How does an antibody grip a surface that mixes charged, polar and greasy side chains? This site, on a transcriptional repressor PaaX-like central Cas2-like domain-containing protein from Candidatus Doudnabacteria, spreads all three across helices, strands and loops. Covering a nonpolar patch tends to pay, but covering a charge strips away water that a binding partner must make up for.

The target sequence: MPKAAKWDGRWWAVLADIPVKDRVWADQFRVKVKTLGFYPLQRTVWFYPFDPRDEIDFVAEFYHVYRFVTVIRVDKLNENDRQTLQKYFRDQKII

The starting antibody Fv: VH: QVQLVQSGAEVKKPGASVKVSCKASGYTFTSYSITWVRQAPGQGLEWMGWINPYSGVTNYAQRLQGRVTMTTDTSTSTAYMELRSLRSDDTAVYYCARLLSYDDGDGALSFDPWGQGTLVTVSS VL: DIQMTQSPSSLSASVGDRVTITCRASQSIAWMLNWYQQKPGKAPKLLISAADKLQSGVPSRFSGSGSGTDFTLTISSLQPDDFATYYCQQSFDSSLTFGQGTKLEIK

Co-folded model of the target and the binder:
Amino acid sequence: MPKAAKWDGRWWAVLADIPVKDRVWADQFRVKVKTLGFYPLQRTVWFYPFDPRDEIDFVAEFYHVYRFVTVIRVDKLNENDRQTLQKYFRDQKII
Amino acid sequence: QVQLVQSGAEVKKPGASVKVSCKASGYTFTSYSITWVRQAPGQGLEWMGWINPYSGVTNYAQRLQGRVTMTTDTSTSTAYMELRSLRSDDTAVYYCARLLSYDDGDGALSFDPWGQGTLVTVSS
Amino acid sequence: DIQMTQSPSSLSASVGDRVTITCRASQSIAWMLNWYQQKPGKAPKLLISAADKLQSGVPSRFSGSGSGTDFTLTISSLQPDDFATYYCQQSFDSSLTFGQGTKLEIK
């Protein structure tokens, strides 16, 4: 996973709404995304502090779910979510 | 009804291999992954790995990497787990289970139902 | 691998007691914690998924709670049928590890 020398205080989110018929691919994708270091705040949304686009594109293609996956840059989170993410990624020594 | 039926008990010598089968019925076999879990006598549950029956892609527990192979035969709706280079501490009941995913994007993968278990005894 | 530690390892309780079993993860696993019940000589049975989702056919005296690193399984009024060993299991990452188990004995 990418890591910049300094975190700019902003988040990236991976959104994936994968159909039930693709469940075996989806399960593998979701486990891989979390194994790579992403943290879920919601059931279909995973967060990372650095730009994950190249890595997520590769993983989504490998598990055949690319067409269901969107990566966005996050401008604002509510205070509880921001604190949750900061605690997690500090504990993991990623930020 | 969803059911997983496993092959019978086996007795093996150290250094041998064992292959346990798990026949699934009552659901679309390729729509759910199969996981394998073992339990040594008087001990807890140890996850061994899972296989996506549609793609053949596997994830193995790190402790077992290199000794375990999981496969499926979609024409018979049967999953297999082969453990090689057996040691006495591989004596256990081996379970297969269907890997469930509840709600889209939930990620809390759980195991339901389970097979009845297969005792594998490794002794000289 | 994510380590899952259960407490207590065993306990004895009377019918009607409220019983609480805890499970601690070595890192946050969000809500991705499942509970299983296993009776002697039987395969495990899924009780609760995703920390607090009671499975169909499981008595309502069972409940789960928690998020992050600390989770609990509660039996509000213990019945004789609840004699079993209970396991937590994380599904956050690919290691899918179980806790070491909690043996519940009825006094």

All structures here are computed, so every effect on binding is a prediction and none is a measurement. Antibody residues are marked VH or VL and numbered sequentially along each chain. Each variant is made from, and compared with, the best design so far.

## Variant 1: VH Y32E

VH Y32, in CDR-H1, rests against target R23. What happens when VH Y32E offers that arginine a negative charge in place of a ring?

Result: The mutation is predicted to weaken binding greatly, and no reliable model of the complex emerges. The arginine may need the broad face of the ring, for which an opposite charge is no automatic substitute.

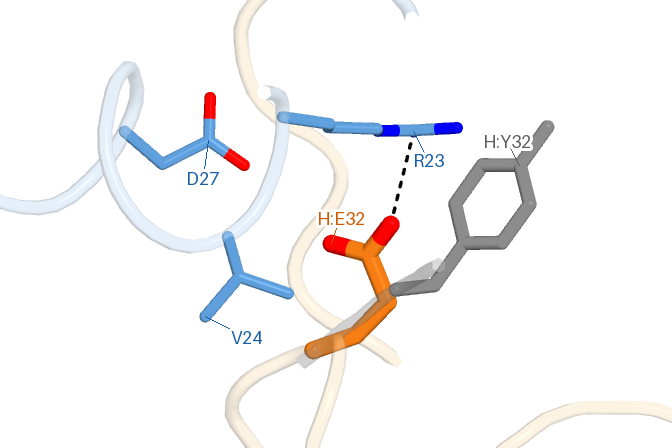
VH Y32E near target R23, V24 and D27, with the old side chain gray, the new one orange and target residues blue. Only one of the repeated predictions is pictured each time, with dashes for its possible hydrogen bonds; the text follows the consensus of the predictions, so the two can differ.

## Variant 2: VH V57T

In CDR-H2, VH V57 lies against target Q28. How does VH V57T, similar in shape but more polar, compare?

Result: Predicted binding is essentially unchanged, and valine stays. Threonine only grazes target Q28, which suggests that this contact contributes little.

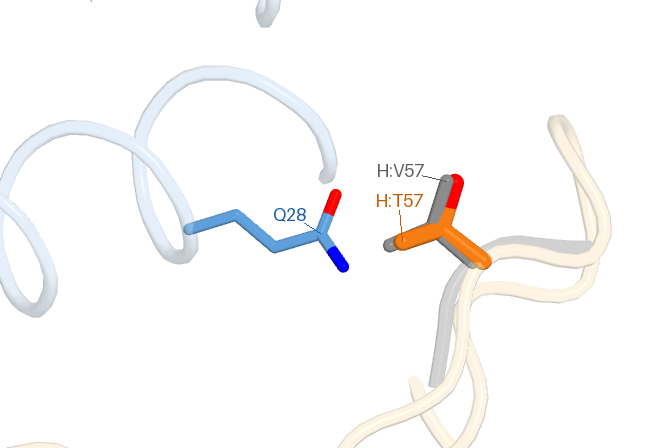
VH V57T beside target Q28.

## Variant 3: VH S33W

VH S33, in CDR-H1, just brushes target V24. What does the much larger side chain of VH S33W do?

Result: It is predicted to impair binding. Tryptophan meets target D27, Q28 and V31, and CDR-H3 gains hydrogen bonds to target R23, R30 and K34. However, VH W50 loses its packing against target Q28, as does VH N52 against target V24 and Q28. The bulk probably forces a rearrangement that costs more than it returns.

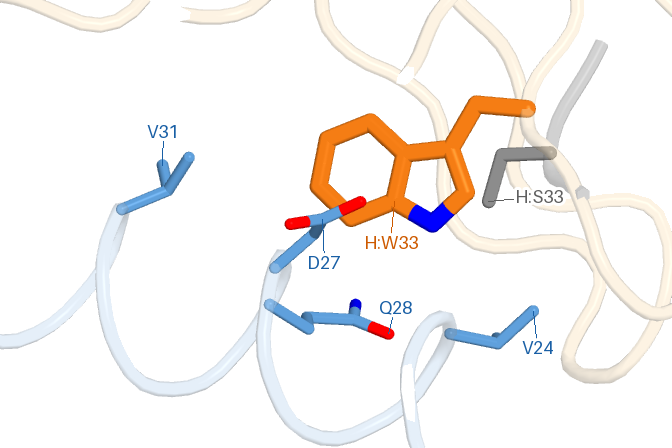
VH S33W with target V24, D27, Q28 and V31.

## Variant 4: VL F92W

VL F92, in CDR-L3, nestles against target K34, Y39 and P40. How does this patch respond to the larger ring of VL F92W?

Result: The swap is predicted to diminish binding sharply, leaving no dependable placement for the antibody. The space may fit a phenyl ring too closely to admit an indole.

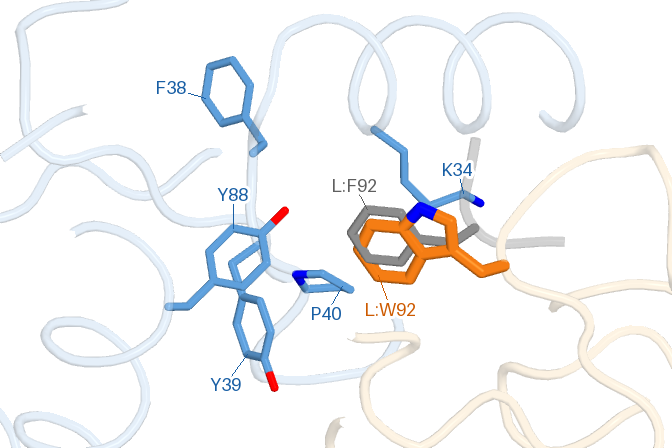
VL F92W among target K34, F38, Y39, P40 and Y88.

## Variant 5: VH L109E

VH L109, in CDR-H3, sits against target D27. What follows when VH L109E puts an acid here?

Result: This is predicted to strengthen binding, and the variant becomes the best design so far. The glutamate forms a salt bridge with target K34. Elsewhere, VH D103 pairs with target R30, VH Y102 meets target W46 and VH Y54 meets target V24, while VH W50 and N52 give up contacts around target V24 and Q28. Trading a greasy group beside an acid for a charge pair probably helps, as may the resettled loops.

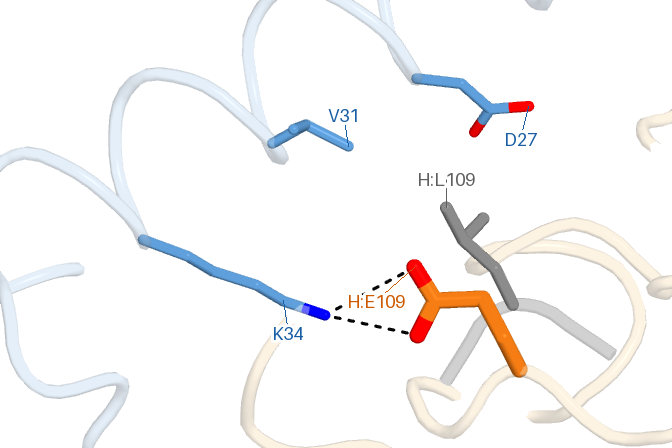
VH L109E with target D27, V31 and K34.

## Variant 6: VL W31F

VL W31, in CDR-L1, spans target P40, L41, Q42 and R43. With VH E109 in place, how does the smaller aromatic of VL W31F fare?

Result: Phenylalanine is predicted to weaken binding. It keeps target P40, Q42 and R43 but misses L41. VL A30 gains contact with target Y39 and P40, and VH Y54 leaves target W25. The smaller ring may cover this stretch less well.

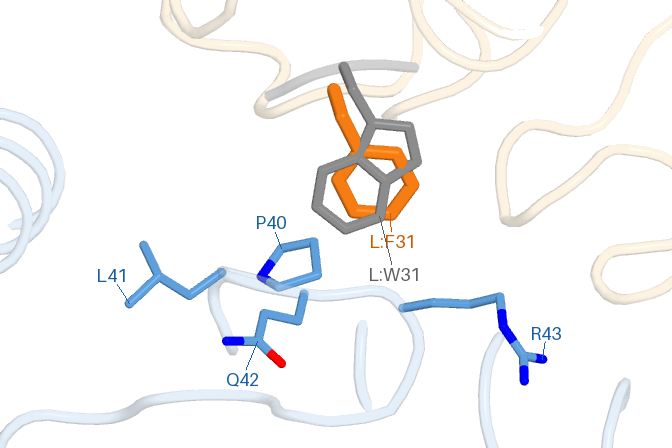
VL W31F along target P40, L41, Q42 and R43.

## Variant 7: VH A108G

VH A108, in CDR-H3, has no lasting contact with the target. What is the effect of removing its methyl group with VH A108G?

Result: The mutation is predicted to impair binding severely. Glycine makes no steady contact either. VH S101 gains hydrogen bonds to target R23 and D27, and VH D103 loses a salt bridge to target R43. These shifts do not clearly explain so large an effect; glycine may make the loop too flexible.

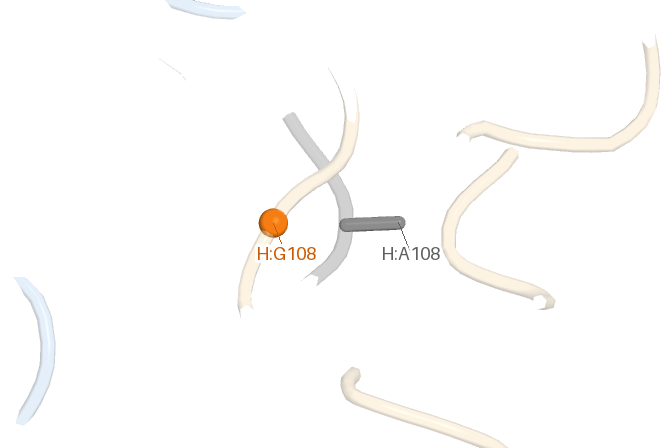
VH A108G, with no target residue near enough to draw.

## Variant 8: VH Y102D

VH Y102, in CDR-H3, lies against target R30, R43 and W46 and hydrogen bonds to the R43 backbone. How does an acid, VH Y102D, do among these arginines?

Result: Aspartate is predicted to diminish binding greatly, and the model settles on no trustworthy arrangement. A short carboxylate probably replaces neither the ring's packing nor the hydroxyl's hydrogen bond.

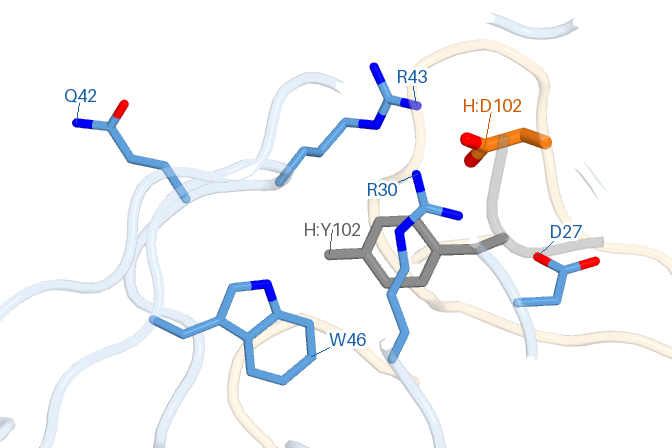
VH Y102D laid onto the earlier design's pose, with target D27, R30, Q42, R43 and W46.

## Variant 9: VH Y102H

VH Y102H keeps a ring and a hydrogen-bonding group where tyrosine meets target R30, R43 and W46. What does that change?

Result: Histidine is also predicted to weaken binding drastically, with the bound geometry left uncertain. It is likely too short to fill the space and reach the target backbone.

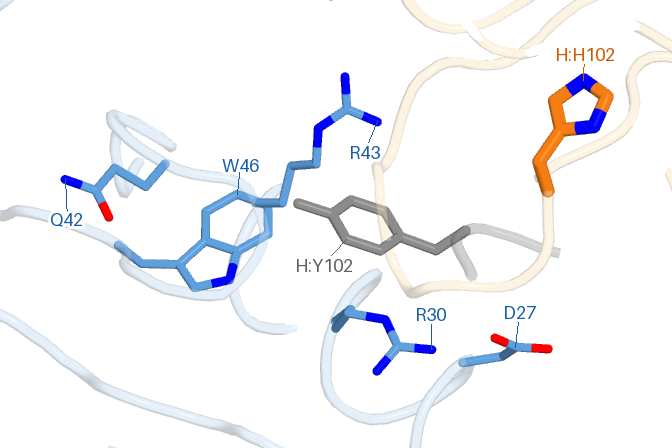
VH Y102H with target D27, R30, Q42, R43 and W46.

## Variant 10: VH G105S

VH G105, in CDR-H3, makes no persistent contact with the target. What comes of giving it a small side chain with VH G105S?

Result: Serine is predicted to boost binding, and it joins VH L109E in the best design so far. It has no steady target contact itself. VL S28 gains packing against target Y88 and VL A30 against target Y39, while VH D103 loses its salt bridge to target R43. The benefit seems indirect, perhaps because serine narrows the range of shapes the loop can take.

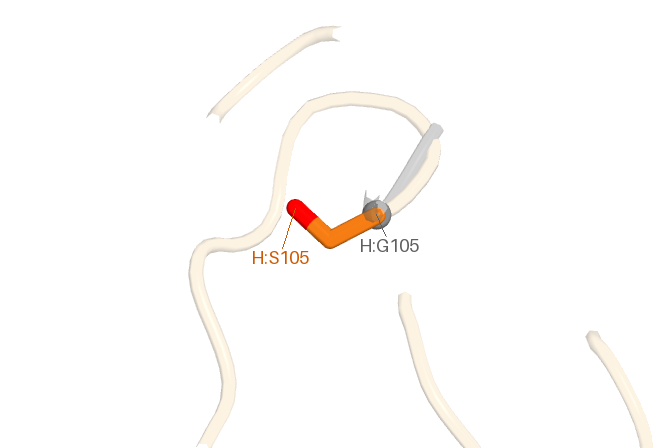
VH G105S, with no target residue within drawing range.

## Variant 11: VH F111L

VH F111, near the end of CDR-H3, does not steadily touch the target. What happens when VH F111L replaces its ring with a branched chain?

Result: Binding is predicted to stay about the same, so phenylalanine is kept. Leucine also lacks a lasting contact, and packing against target Y39 passes from VL A30 to VL S28. Either hydrophobic residue seems able to support the loop.

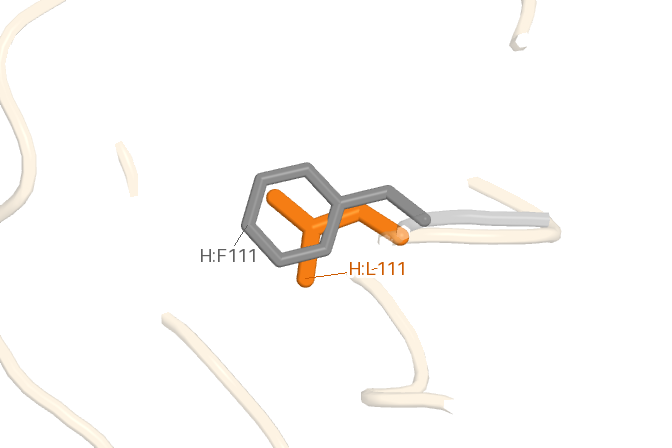
VH F111L, with no target residue close enough to show.

## Variant 12: VH P53T

VH P53, in CDR-H2, also has no regular partner on the target. How does releasing its backbone constraint with VH P53T play out?

Result: No appreciable change in binding is predicted, and proline remains. Threonine picks up no steady contact, so the interface appears indifferent to this swap.

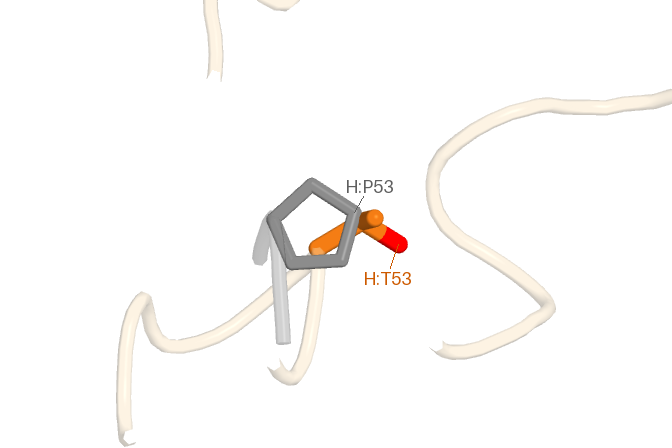
VH P53T, with no target residue near enough to appear.

## Variant 13: VH Y102T

VH Y102 still contacts target R30, R43 and W46. What if VH Y102T supplies a hydroxyl on a short, branched side chain?

Result: This is predicted to impair binding heavily, and no convincing complex forms in the model. Together with aspartate and histidine, threonine suggests that the site needs tyrosine's combination of ring and reach.

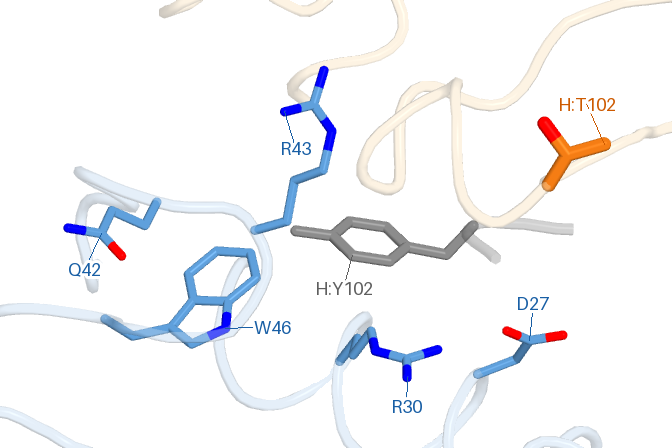
VH Y102T laid onto the earlier design's pose, with target D27, R30, Q42, R43 and W46.

## Variant 14: VH D104Y

VH D104, in CDR-H3, forms a salt bridge with target R23. How does offering that arginine a ring, through VH D104Y, compare?

Result: The exchange is predicted to diminish binding steeply. Tyrosine leans on target V20 and R23, but the charge pair is gone, and the added packing apparently cannot compensate.

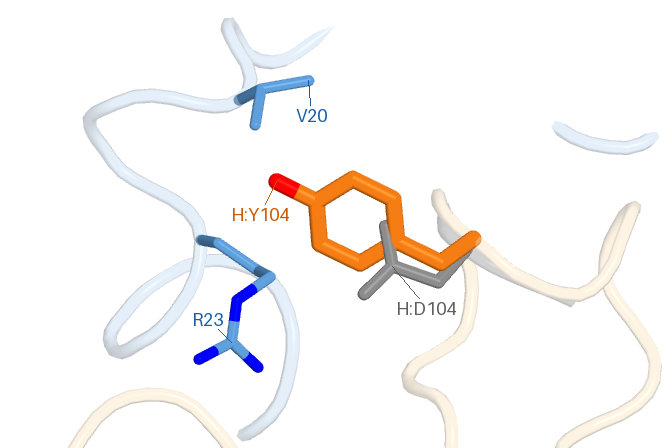
VH D104Y beside target V20 and R23.

## Variant 15: VL W31F

With VH S105 present, VL W31 covers target P40, Q42 and R43. What does VL W31F do in this setting?

Result: Here it is predicted to weaken binding greatly. Phenylalanine touches those residues and target L41, VL A30 meets target P40, and the VL F92 backbone hydrogen bonds to target K34. Yet that lysine loses its salt bridge with VH E109 and its hydrogen bond with the VL S91 backbone, and VH Y54 leaves target V24. In both settings, the smaller ring may reseat the antibody at the expense of contacts elsewhere.

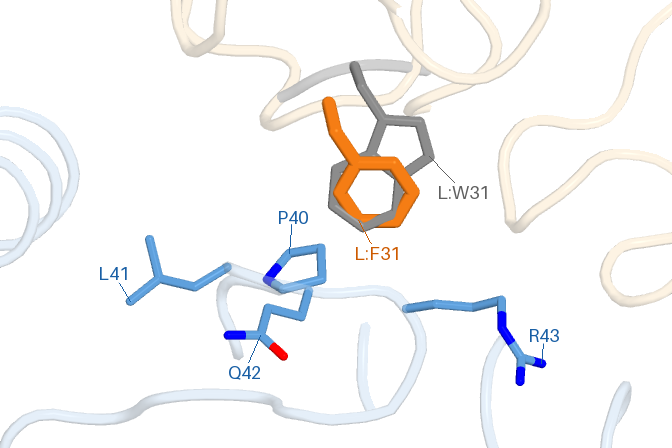
VL W31F with target P40, L41, Q42 and R43.

## Variant 16: VL W31L

What about VL W31L, which puts a nonaromatic hydrophobic group where tryptophan meets target P40, Q42 and R43?

Result: Leucine is predicted to impair binding severely, and the antibody cannot be placed with any certainty. As with phenylalanine, the likely shortfall is the loss of tryptophan's wide, flat surface.

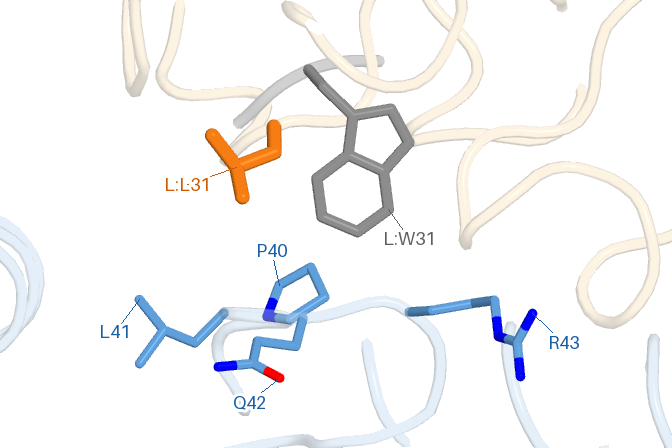
VL W31L along target P40, L41, Q42 and R43.

## Variant 17: VH D106W

VH D106, in CDR-H3, pairs with target R43 in the starting design but now only skims it. What does the bulky, neutral VH D106W bring?

Result: Predicted binding holds roughly level, and aspartate stays. Tryptophan likewise makes only glancing contact with target R43, suggesting a position at the edge of the interface with room to spare.

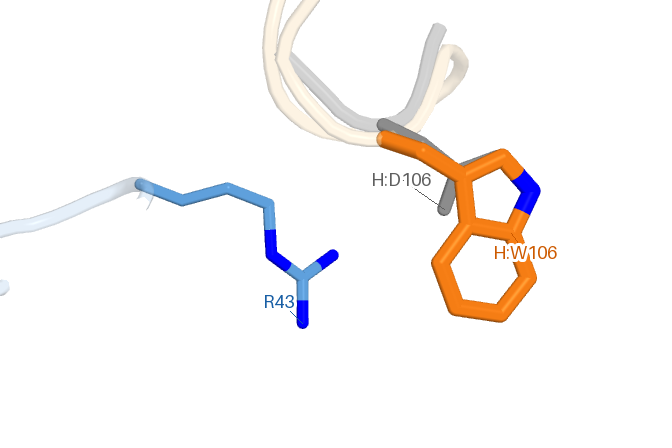
VH D106W near target R43.

## What this target wants

The best design overall is VH L109E/G105S, a combination predicted to improve binding greatly over the start, with a confidently modeled interface.

Its sequence: VH: QVQLVQSGAEVKKPGASVKVSCKASGYTFTSYSITWVRQAPGQGLEWMGWINPYSGVTNYAQRLQGRVTMTTDTSTSTAYMELRSLRSDDTAVYYCARLLSYDDSDGAESFDPWGQGTLVTVSS VL: DIQMTQSPSSLSASVGDRVTITCRASQSIAWMLNWYQQKPGKAPKLLISAADKLQSGVPSRFSGSGSGTDFTLTISSLQPDDFATYYCQQSFDSSLTFGQGTKLEIK

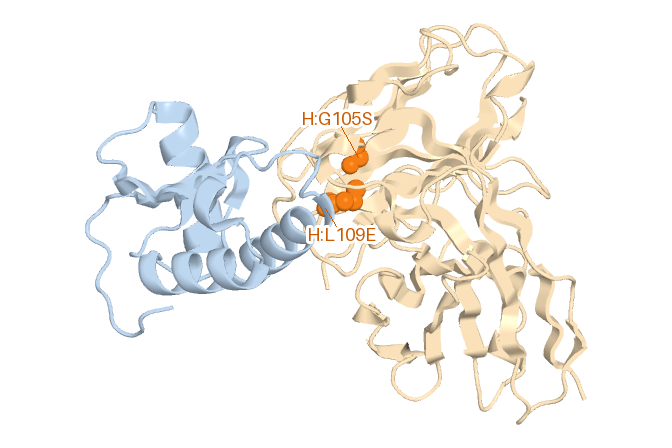
The whole final complex, with the target pale blue, the antibody pale orange and the side chains that differ from the start as orange spheres.

The predictions favor aromatic anchors of particular sizes: tyrosine at VH 102 against target R30, R43 and W46, tyrosine at VH 32 against target R23, tryptophan at VL 31 across target P40, Q42 and R43, and phenylalanine at VL 92 against target Y39, P40 and Y88.

Around those rings, they favor acids that reach the target's basic residues, with VH E109 pairing with target K34, VH D104 with target R23 and VH D103 with target R30, though that last pair is not tested directly. Within CDR-H3, serine at VH 105 and alanine at VH 108 are both preferred to glycine, possibly because they steady the loop. VH 53, 57, 106 and 111 tolerate the mutations tried, without predicted gain.

The predictions argue against resizing the anchors, crowding VH 33 with tryptophan, giving up the acid at VH 104, or replacing a well-seated ring with an acid simply because an arginine is nearby.